The binder covers a stretch of tRNA-splicing endonuclease made up of an exposed β-strand edge, a neighbouring helix and the loop leading into that helix. It is a 72-residue minibinder that starts out with its first strand paired along that edge, its second strand near the target's helix, and its own first helix beside the loop.

Target sequence: MLGYLVGNKVVIRDEKEASKLYNKGKYGTLEENKLTLSLVEALYLVERKKLKVFKGEEELDYDTLLKLAAELEPRFWVRFCVYRDIRKRGYITKTALKYGADFRVYDRGDVPGKDHAKWVLFAVNENDIFDWKRFAAMNRVAHSVRKSLLIGVVDDEGDVTYYEVRWKRP

Starting binder: QIILTEDSDFFVIRAISSKKGSKSKEVVIASPDDSKFKLSLRHLHKIFRELEEGDDEDFSEMKKDGFVVFDN

This is the structural model for those sequences.
Amino acid sequence: MLGYLVGNKVVIRDEKEASKLYNKGKYGTLEENKLTLSLVEALYLVERKKLKVFKGEEELDYDTLLKLAAELEPRFWVRFCVYRDIRKRGYITKTALKYGADFRVYDRGDVPGKDHAKWVLFAVNENDIFDWKRFAAMNRVAHSVRKSLLIGVVDDEGDVTYYEVRWKRP
Amino acid sequence: QIILTEDSDFFVIRAISSKKGSKSKEVVIASPDDSKFKLSLRHLHKIFRELEEGDDEDFSEMKKDGFVVFDN
Repeated sequence: MLGYLVGNKVVIRDEKEASKLYNKGKYGTLEENKLTLSLVEALYLVERKKLKVFKGEEELDYDTLLKLAAELEPRFWVRFCVYRDIRKRGYITKTALKYGADFRVYDRGDVPGKDHAKWVLFAVNENDIFDWKRFAAMNRVAHSVRKSLLIGVVDDEGDVTYYEVRWKRP
Repeated sequence: QIILTEDSDFFVIRAISSKKGSKSKEVVIASPDDSKFKLSLRHLHKIFRELEEGDDEDFSEMKKDGFVVFDN
């Protein structure tokens, strides 16, 4: 199935391919029968050989798309490691730009449009150190949308460990 | 156990584990002083790794950092 790089998104213009991909995994945003993928979604699907991405007439392989995405988005590799891992665990995962988080995550069996995401997910490097202000801000994001906070911590090998955080006020 | 006050925020952290049949352990972080709080993710990994091994060793260092362990 064919996608085209436009700015920092990948667009699938074929209506049947767009509908099929959206329905099978809830990838991207479907509008007027076009599917728009984030770069983490596009790279994941390229890695799984489900998508070919083009810039003009040039096909971008995995390594080329990864390099371009890293130039276009801060912390792209860390975000991709977490996206890939959570998707492989069977969770529908969407971008959470309007929340100020990396992703929102649906429980298994829940679907966007019918159910609410259960978690907001931040992707972080294991070397990160948070002061209270940053830690509290992540928790306020989750609380403001009535979701749990999930932190995906990426190690040097690209493996991810997850922590769930609940904020408790006396 | 952490002594909670009306003015204290705190966070309950648990690792998401695929380990079958084990009880979840939780770590509580109290926020006694915003200017001194630092959360090292490497340190958090070490705490949970030791908890998964089932060792209830000396947690005095954890209490200094505001961590308290609960059994679920």

All structures and outcomes here are computed: a prediction decides each comparison, and nothing is measured. Each mutant is built on the reference, the best design so far. Changed residues always belong to the binder, and the partners they touch belong to the target.

Loop residue Thr5 only grazes target Pro170, while Phe10, in the first strand, lies against Lys168 and shares a backbone hydrogen bond with it. Is the Thr5→Asp, Phe10→Tyr mutant predicted to bind more tightly than the starting design?

No, less tightly. It cannot be placed reliably on the target, so there are no new contacts to explain the loss or divide it between the changes. The starting design remains the reference.

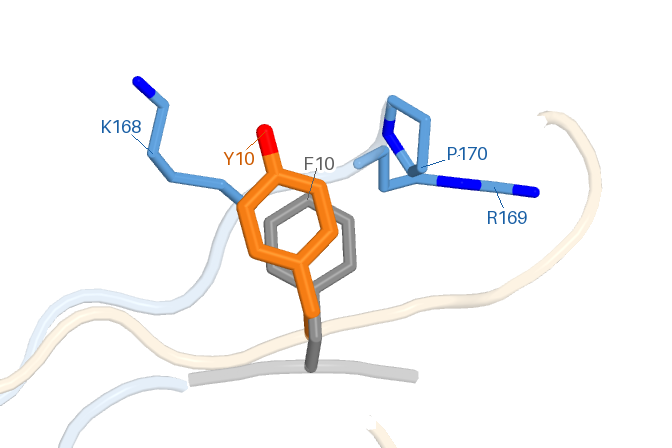
Phe10→Tyr beside target Lys168, Arg169 and Pro170, with the old side chain gray, the new one orange and the target's residues blue. In every panel, a dashed line is a polar contact in that particular model; the description keeps to bonds found in a majority of the models.

Ser17, in the loop after the first strand, has no lasting partner. Leu41, in the first helix, nestles among target Val124, Glu126, Phe130 and Val153, its backbone bonded to Asp128. Do Ser17→Phe and Leu41→Met give the target a stronger predicted partner?

Yes, a far stronger one, which becomes the reference. Phe17 settles among target Ile86, Arg89, Tyr91, Trp119, Leu150 and Tyr162, with a backbone hydrogen bond to Arg89, and binder Ile16 gains contact with Tyr163. Met41 keeps leucine's partners. Burying a ring in a largely hydrophobic pocket is the likely benefit, though this mutant cannot separate the changes.

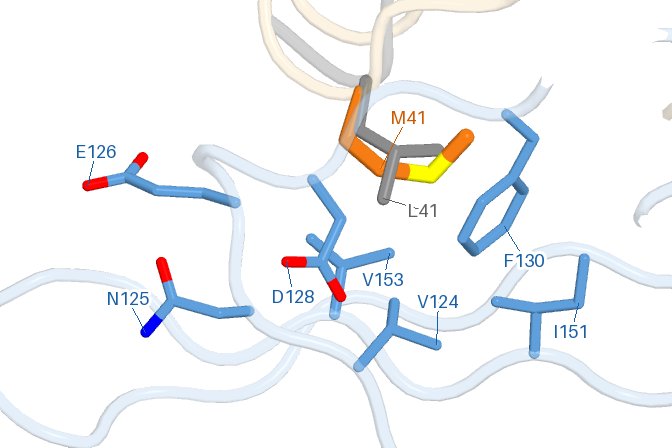
Leu41→Met among target Val124, Glu126, Asp128, Phe130 and Val153.

Phe11, in the first strand, is surrounded by target Trp132, Phe135, Asn139, Val165 and Trp167, and Phe48, in the first helix, rests on Tyr163. Are Phe11→Lys and Phe48→Lys predicted to be favourable?

No, highly unfavourable, and the mutant finds no dependable position. Both changes bring charge to nonpolar surfaces, where shedding water is costly, so either could be responsible.

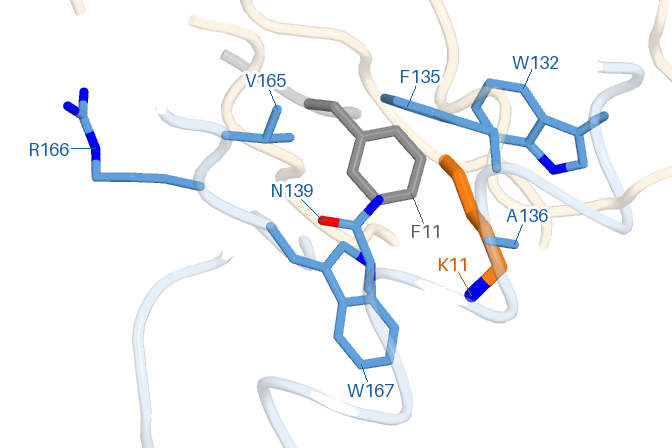
Phe11→Lys laid onto the earlier design's pose, among target Trp132, Phe135, Asn139, Val165 and Trp167.

Val12, in the first strand, holds target Arg166 through the backbone. What is the expected affinity change for Val12→Ile?

None to speak of, so the reference stands. Isoleucine keeps the bond and leans against Arg166, while binder Phe11 gains Ala136 and Leu39 loses its side-chain contact with Phe130. Both residues are β-branched and suit a strand, which may be what matters here.

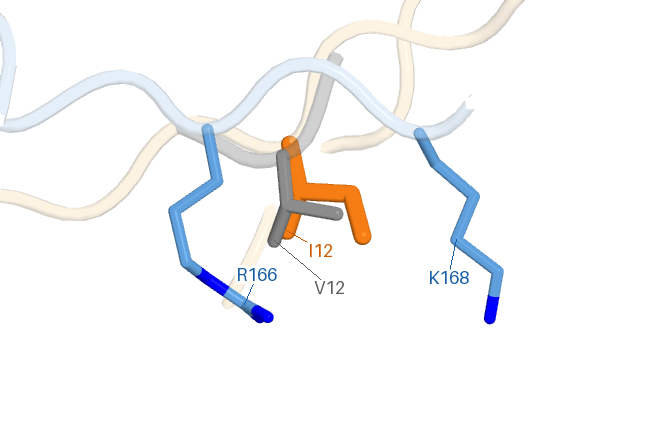
Val12→Ile next to target Arg166 and Lys168.

Loop residue Glu6 just brushes target Pro170, and Leu44, in the first helix, sits against Tyr163. Should the Glu6→Asp, Leu44→Tyr mutant bind better or worse than the reference?

Much worse, by prediction, with no trustworthy placement. A bulky tyrosine might crowd the helix against Tyr163, but the change at position 6 cannot be excused on this evidence.

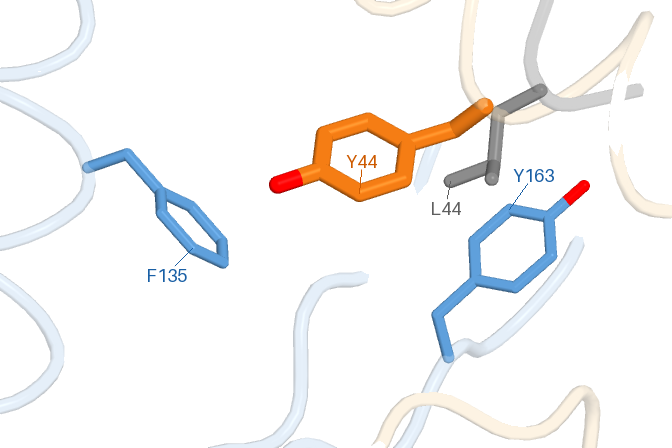
Leu44→Tyr near target Phe135 and Tyr163.

Phe17 fills its pocket, and loop residue Phe37 covers target Asp131 and Trp132. Are Phe17→Glu and Phe37→Leu a predicted gain, loss or wash?

A large loss, and the modelled position becomes uncertain. Despite the nearby Arg89, a carboxylate probably suits this greasy pocket poorly. The smaller side chain at position 37 may add to the cost.

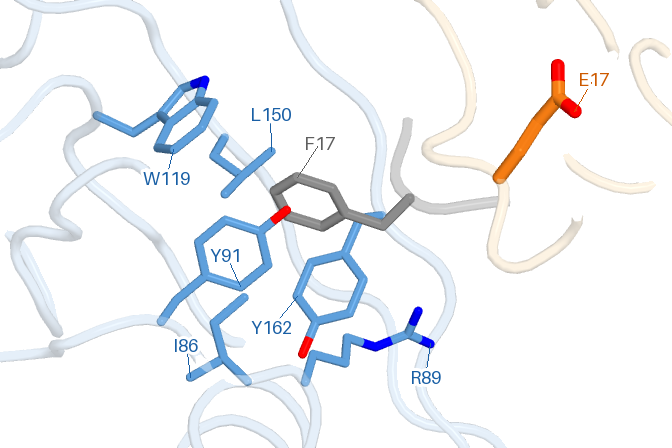
Phe17→Glu laid onto the earlier design's pose, among target Ile86, Arg89, Tyr91, Trp119, Leu150 and Tyr162.

The Phe17 ring reaches target Ile86, Trp119 and Leu150 as well as Arg89, Tyr91 and Tyr162. Is the Phe17→Tyr mutant predicted to bind more tightly?

No, less tightly. Tyrosine hydrogen-bonds to Tyr91 but loses Ile86, Trp119, Leu150 and the backbone bond to Arg89. Binder Ile16, Ile29 and Leu39 also shed contacts, and new salt bridges from binder Lys19 to Asp155, Glu157 and Asp159 do not compensate. The hydroxyl seems to keep the ring out of the pocket's nonpolar part.

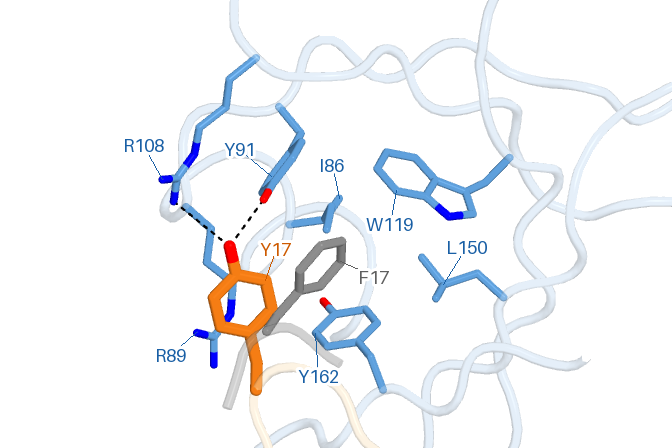
Phe17→Tyr with target Ile86, Arg89, Tyr91, Trp119, Leu150 and Tyr162.

Loop residue Ile16 touches target Trp119, Tyr162, Tyr163 and Glu164, with a backbone bond to Tyr162. Ile29, in the second strand, meets Phe135. Do Ile16→Met and Ile29→Val make a stronger predicted partner?

No, an equivalent one, and neither change is kept. Met16 retains the backbone bond and trades Trp119 and Tyr163 for Leu150. The shorter Val29 loses Phe135, binder Leu39 slips off Phe130, and binder Arg42 gains a salt bridge to Asp156. These shifts may be minor or may cancel.

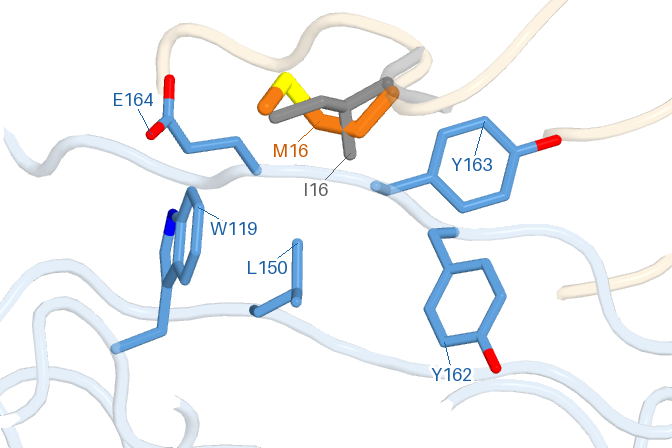
Ile16→Met beside target Trp119, Leu150, Tyr162, Tyr163 and Glu164.

Asp34, in a loop after the second strand, lies against target Trp132. Is Asp34→Lys predicted to be favourable?

Yes, favourable, and it joins the reference. Trp132 is still the only partner, so the contacts alone do not explain the gain. Lysine's long hydrocarbon stem and positive charge may suit an electron-rich indole better than a carboxylate does.

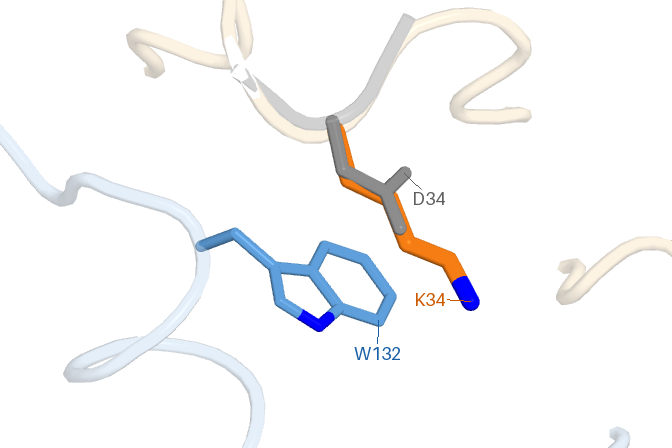
Asp34→Lys against target Trp132.

In the first strand, Asp9 touches target Trp132 and Trp167 and hydrogen-bonds to the latter, while Arg14 meets Glu164 with both its backbone and a salt bridge. What affinity change is expected from Asp9→Val with Arg14→Lys?

A decrease. Val9 touches both tryptophans without the hydrogen bond, Lys14 keeps only its backbone bond, and binder Ile16 swaps Tyr163 for Leu150. Two polar interactions vanish together, so their separate costs are unknown.

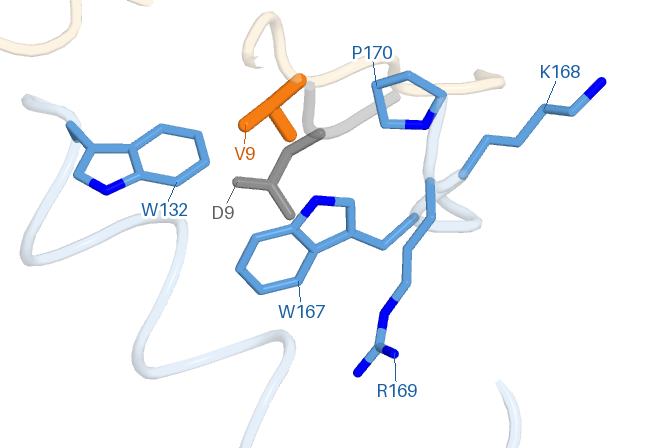
Asp9→Val near target Trp132, Trp167, Lys168 and Arg169.

Asp9 bonds to target Trp167, Phe11 occupies the hollow beside it, and Met41 sits among Val124, Glu126, Phe130 and Val153. Is a mutant with Asp9→Ser, Phe11→Leu and Met41→Ile expected to bind better or worse?

Worse. Ser9 lacks the hydrogen bond, Leu11 no longer reaches Asn139 or Val165, and Ile41 keeps methionine's partners. The missing bond and underfilled hollow are plausible causes, though neither is isolated.

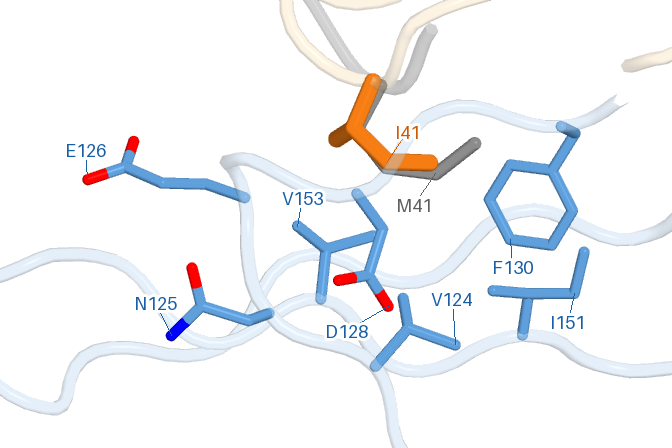
Met41→Ile among target Val124, Glu126, Asp128, Phe130 and Val153.

In this reference, Val12 lies against target Arg166 and Lys168. Arg42, in the first helix, forms a salt bridge with Glu126 and a hydrogen bond with Asn127. Are Val12→Asp and Arg42→Asn a predicted gain, loss or wash?

A wash, so the reference is unchanged. Asp12 keeps the backbone bond and forms salt bridges with both basic residues, while Asn42 has no steady partner. The gain may offset the loss, or these charge pairs may simply count for little.

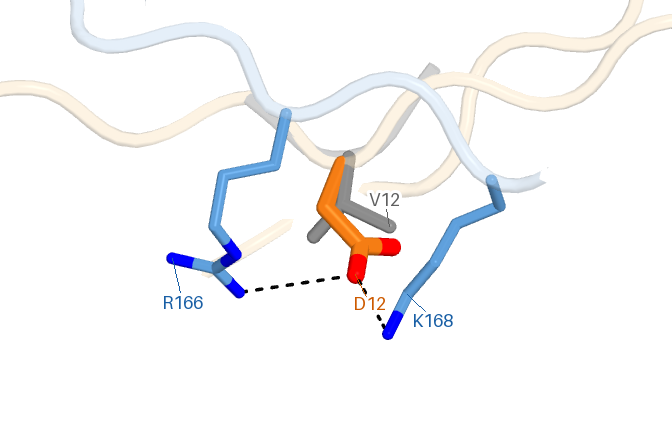
Val12→Asp with target Arg166 and Lys168.

Phe10 now engages target Lys168 only through its backbone. Is Phe10→Tyr, on its own, predicted to bind more tightly?

No, less tightly. Tyrosine keeps the bond and adds contact with Lys168 and Pro170, so the contacts do not account for the drop. The result does suggest that this change contributed to the first mutant's loss.

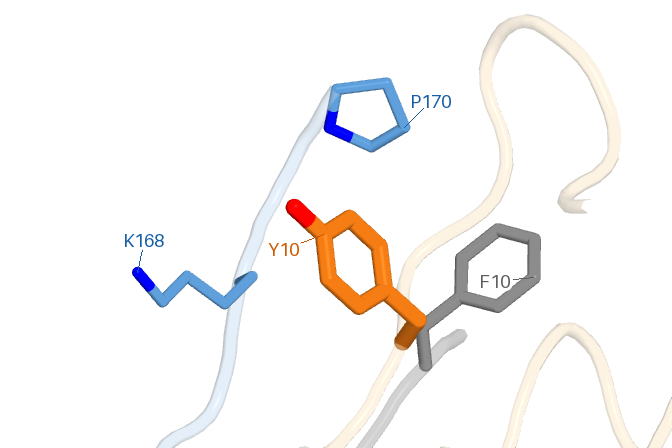
Phe10→Tyr beside target Lys168 and Pro170.

Loop residue Ser8 skims target Lys168 and Pro170, Ile16 lies over Trp119 and Tyr162 through Glu164, and Phe17 fills its pocket. Do Ser8→Lys, Ile16→Leu and Phe17→Gly yield a stronger predicted partner?

No, a weaker one. Lys8 stays peripheral, Leu16 keeps its backbone bond but rests only on Leu150 and Glu164, and Gly17 scarcely reaches Arg89. The emptied pocket is the likeliest cause, in line with the other replacements of Phe17.

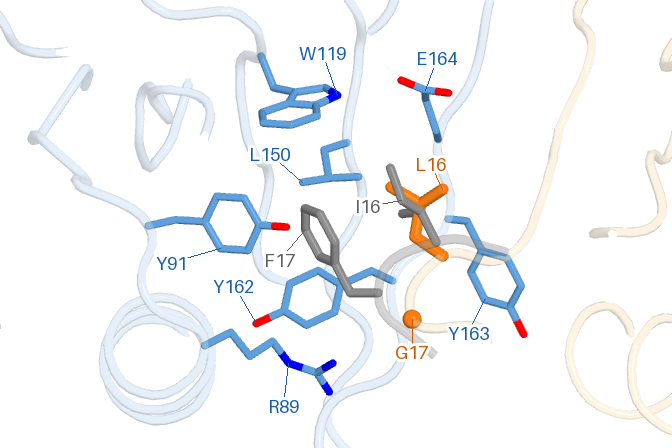
Ile16→Leu and Phe17→Gly near target Arg89, Tyr91, Trp119, Leu150, Tyr162 and Glu164.

Glu6 is at the fringe by target Pro170, and Arg14 pairs its charge with Glu164. Are Glu6→Met and Arg14→Tyr predicted to be favourable?

No, strongly unfavourable. Met6 remains at the fringe. Tyr14 keeps the backbone bond but gives up the salt bridge and leans on Arg166, which loses its own salt bridge to binder Glu26. Binder Phe11 also loses Asn139, among other shifts. The ring may disturb this charged cluster, although both mutants that alter Glu6 fare badly, so that position remains suspect.

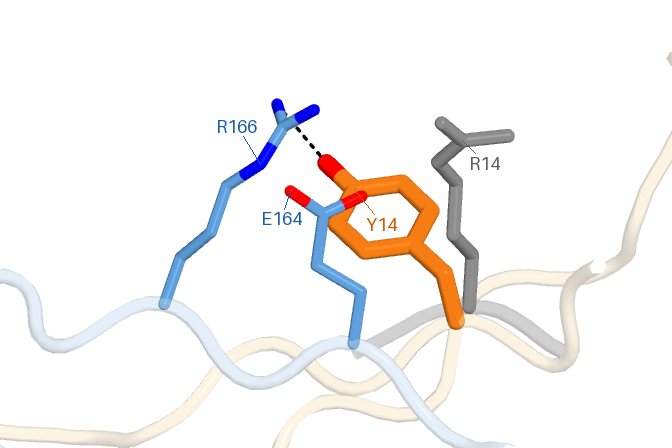
Arg14→Tyr between target Glu164 and Arg166.

Ile13, in the middle of the first strand, touches target Tyr163 and Val165. What is the expected affinity change for Ile13→Leu?

A decrease. Leucine keeps only Val165, and binder Asp9 loses its hydrogen bond to Trp167, despite new contacts from binder Phe10 and Arg42. The two side chains are isomers, so isoleucine's β-branched shape probably fits this spot better.

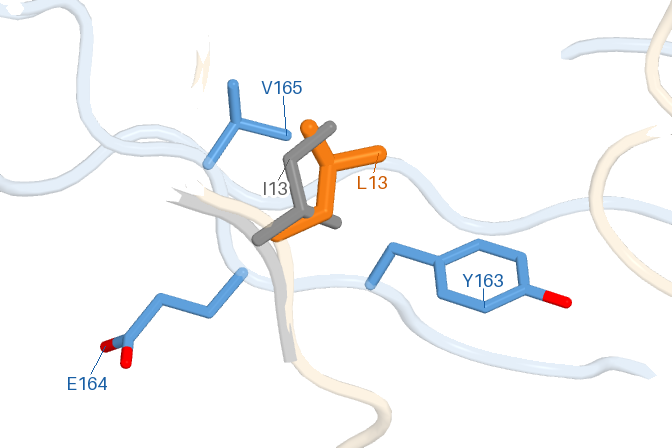
Ile13→Leu next to target Tyr163, Glu164 and Val165.

Val12 lies against target Arg166 and Lys168, Arg14 bridges to Glu164, and Ser31, in the second strand, touches Trp132. Should Val12→Ile, Arg14→Lys and Ser31→Val together bind better or worse?

Better, by prediction, and all three enter the reference. Ile12 and Val31 keep their predecessors' partners, while Lys14 retains only the backbone bond, so that salt bridge is dispensable here. Binder Ile16 gains Leu150 but loses side-chain contact with Tyr162 and Tyr163, and binder Lys38 leaves Ile129. Since Val12→Ile was neutral earlier and Arg14→Lys appeared in a weaker mutant, a more hydrophobic neighbour for Trp132 is an attractive explanation, but Ser31→Val is never tried alone.

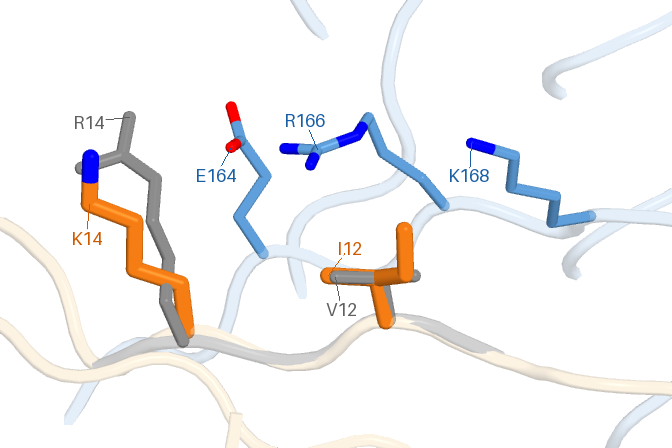
Val12→Ile and Arg14→Lys along target Glu164, Arg166 and Lys168.

This mutant is the best design overall, with a confidently modelled interface and far better predicted binding than the start. It carries Val12→Ile, Arg14→Lys, Ser17→Phe, Ser31→Val, Asp34→Lys and Leu41→Met.

Final binder: QIILTEDSDFFIIKAIFSKKGSKSKEVVIAVPDKSKFKLSMRHLHKIFRELEEGDDEDFSEMKKDGFVVFDN

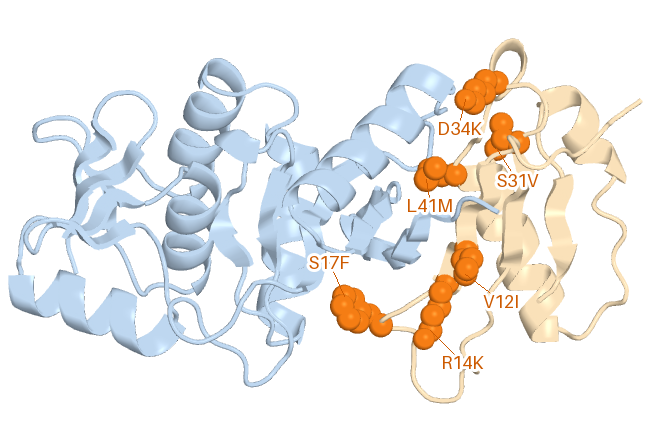
The whole final complex, with the target pale blue, the binder pale orange and the side chains that differ from the start as orange spheres.

The predictions favor a binder whose positions 10, 12, 14 and 16 pair through the backbone with target Lys168, Arg166, Glu164 and Tyr162, anchored by hydrophobic side chains of the right shape. Single changes support phenylalanine over tyrosine in the pocket at position 17 and at position 10, isoleucine over leucine at 13, and lysine over aspartate at 34, beside target Trp132.

Combined changes give softer support for phenylalanine at 11 and 37, a hydrogen-bonding aspartate at 9, valine at 31, and a first helix presenting Met41 to the target's Phe130 patch and Leu44 and Phe48 to Tyr163. Position 12 appears tolerant, and 14 accepts arginine or lysine. The predictions argue against charging or shrinking the aromatic anchors, suggest caution with Glu6 and with tyrosine at 14 or 44, and show no reliable reward for extra salt bridges.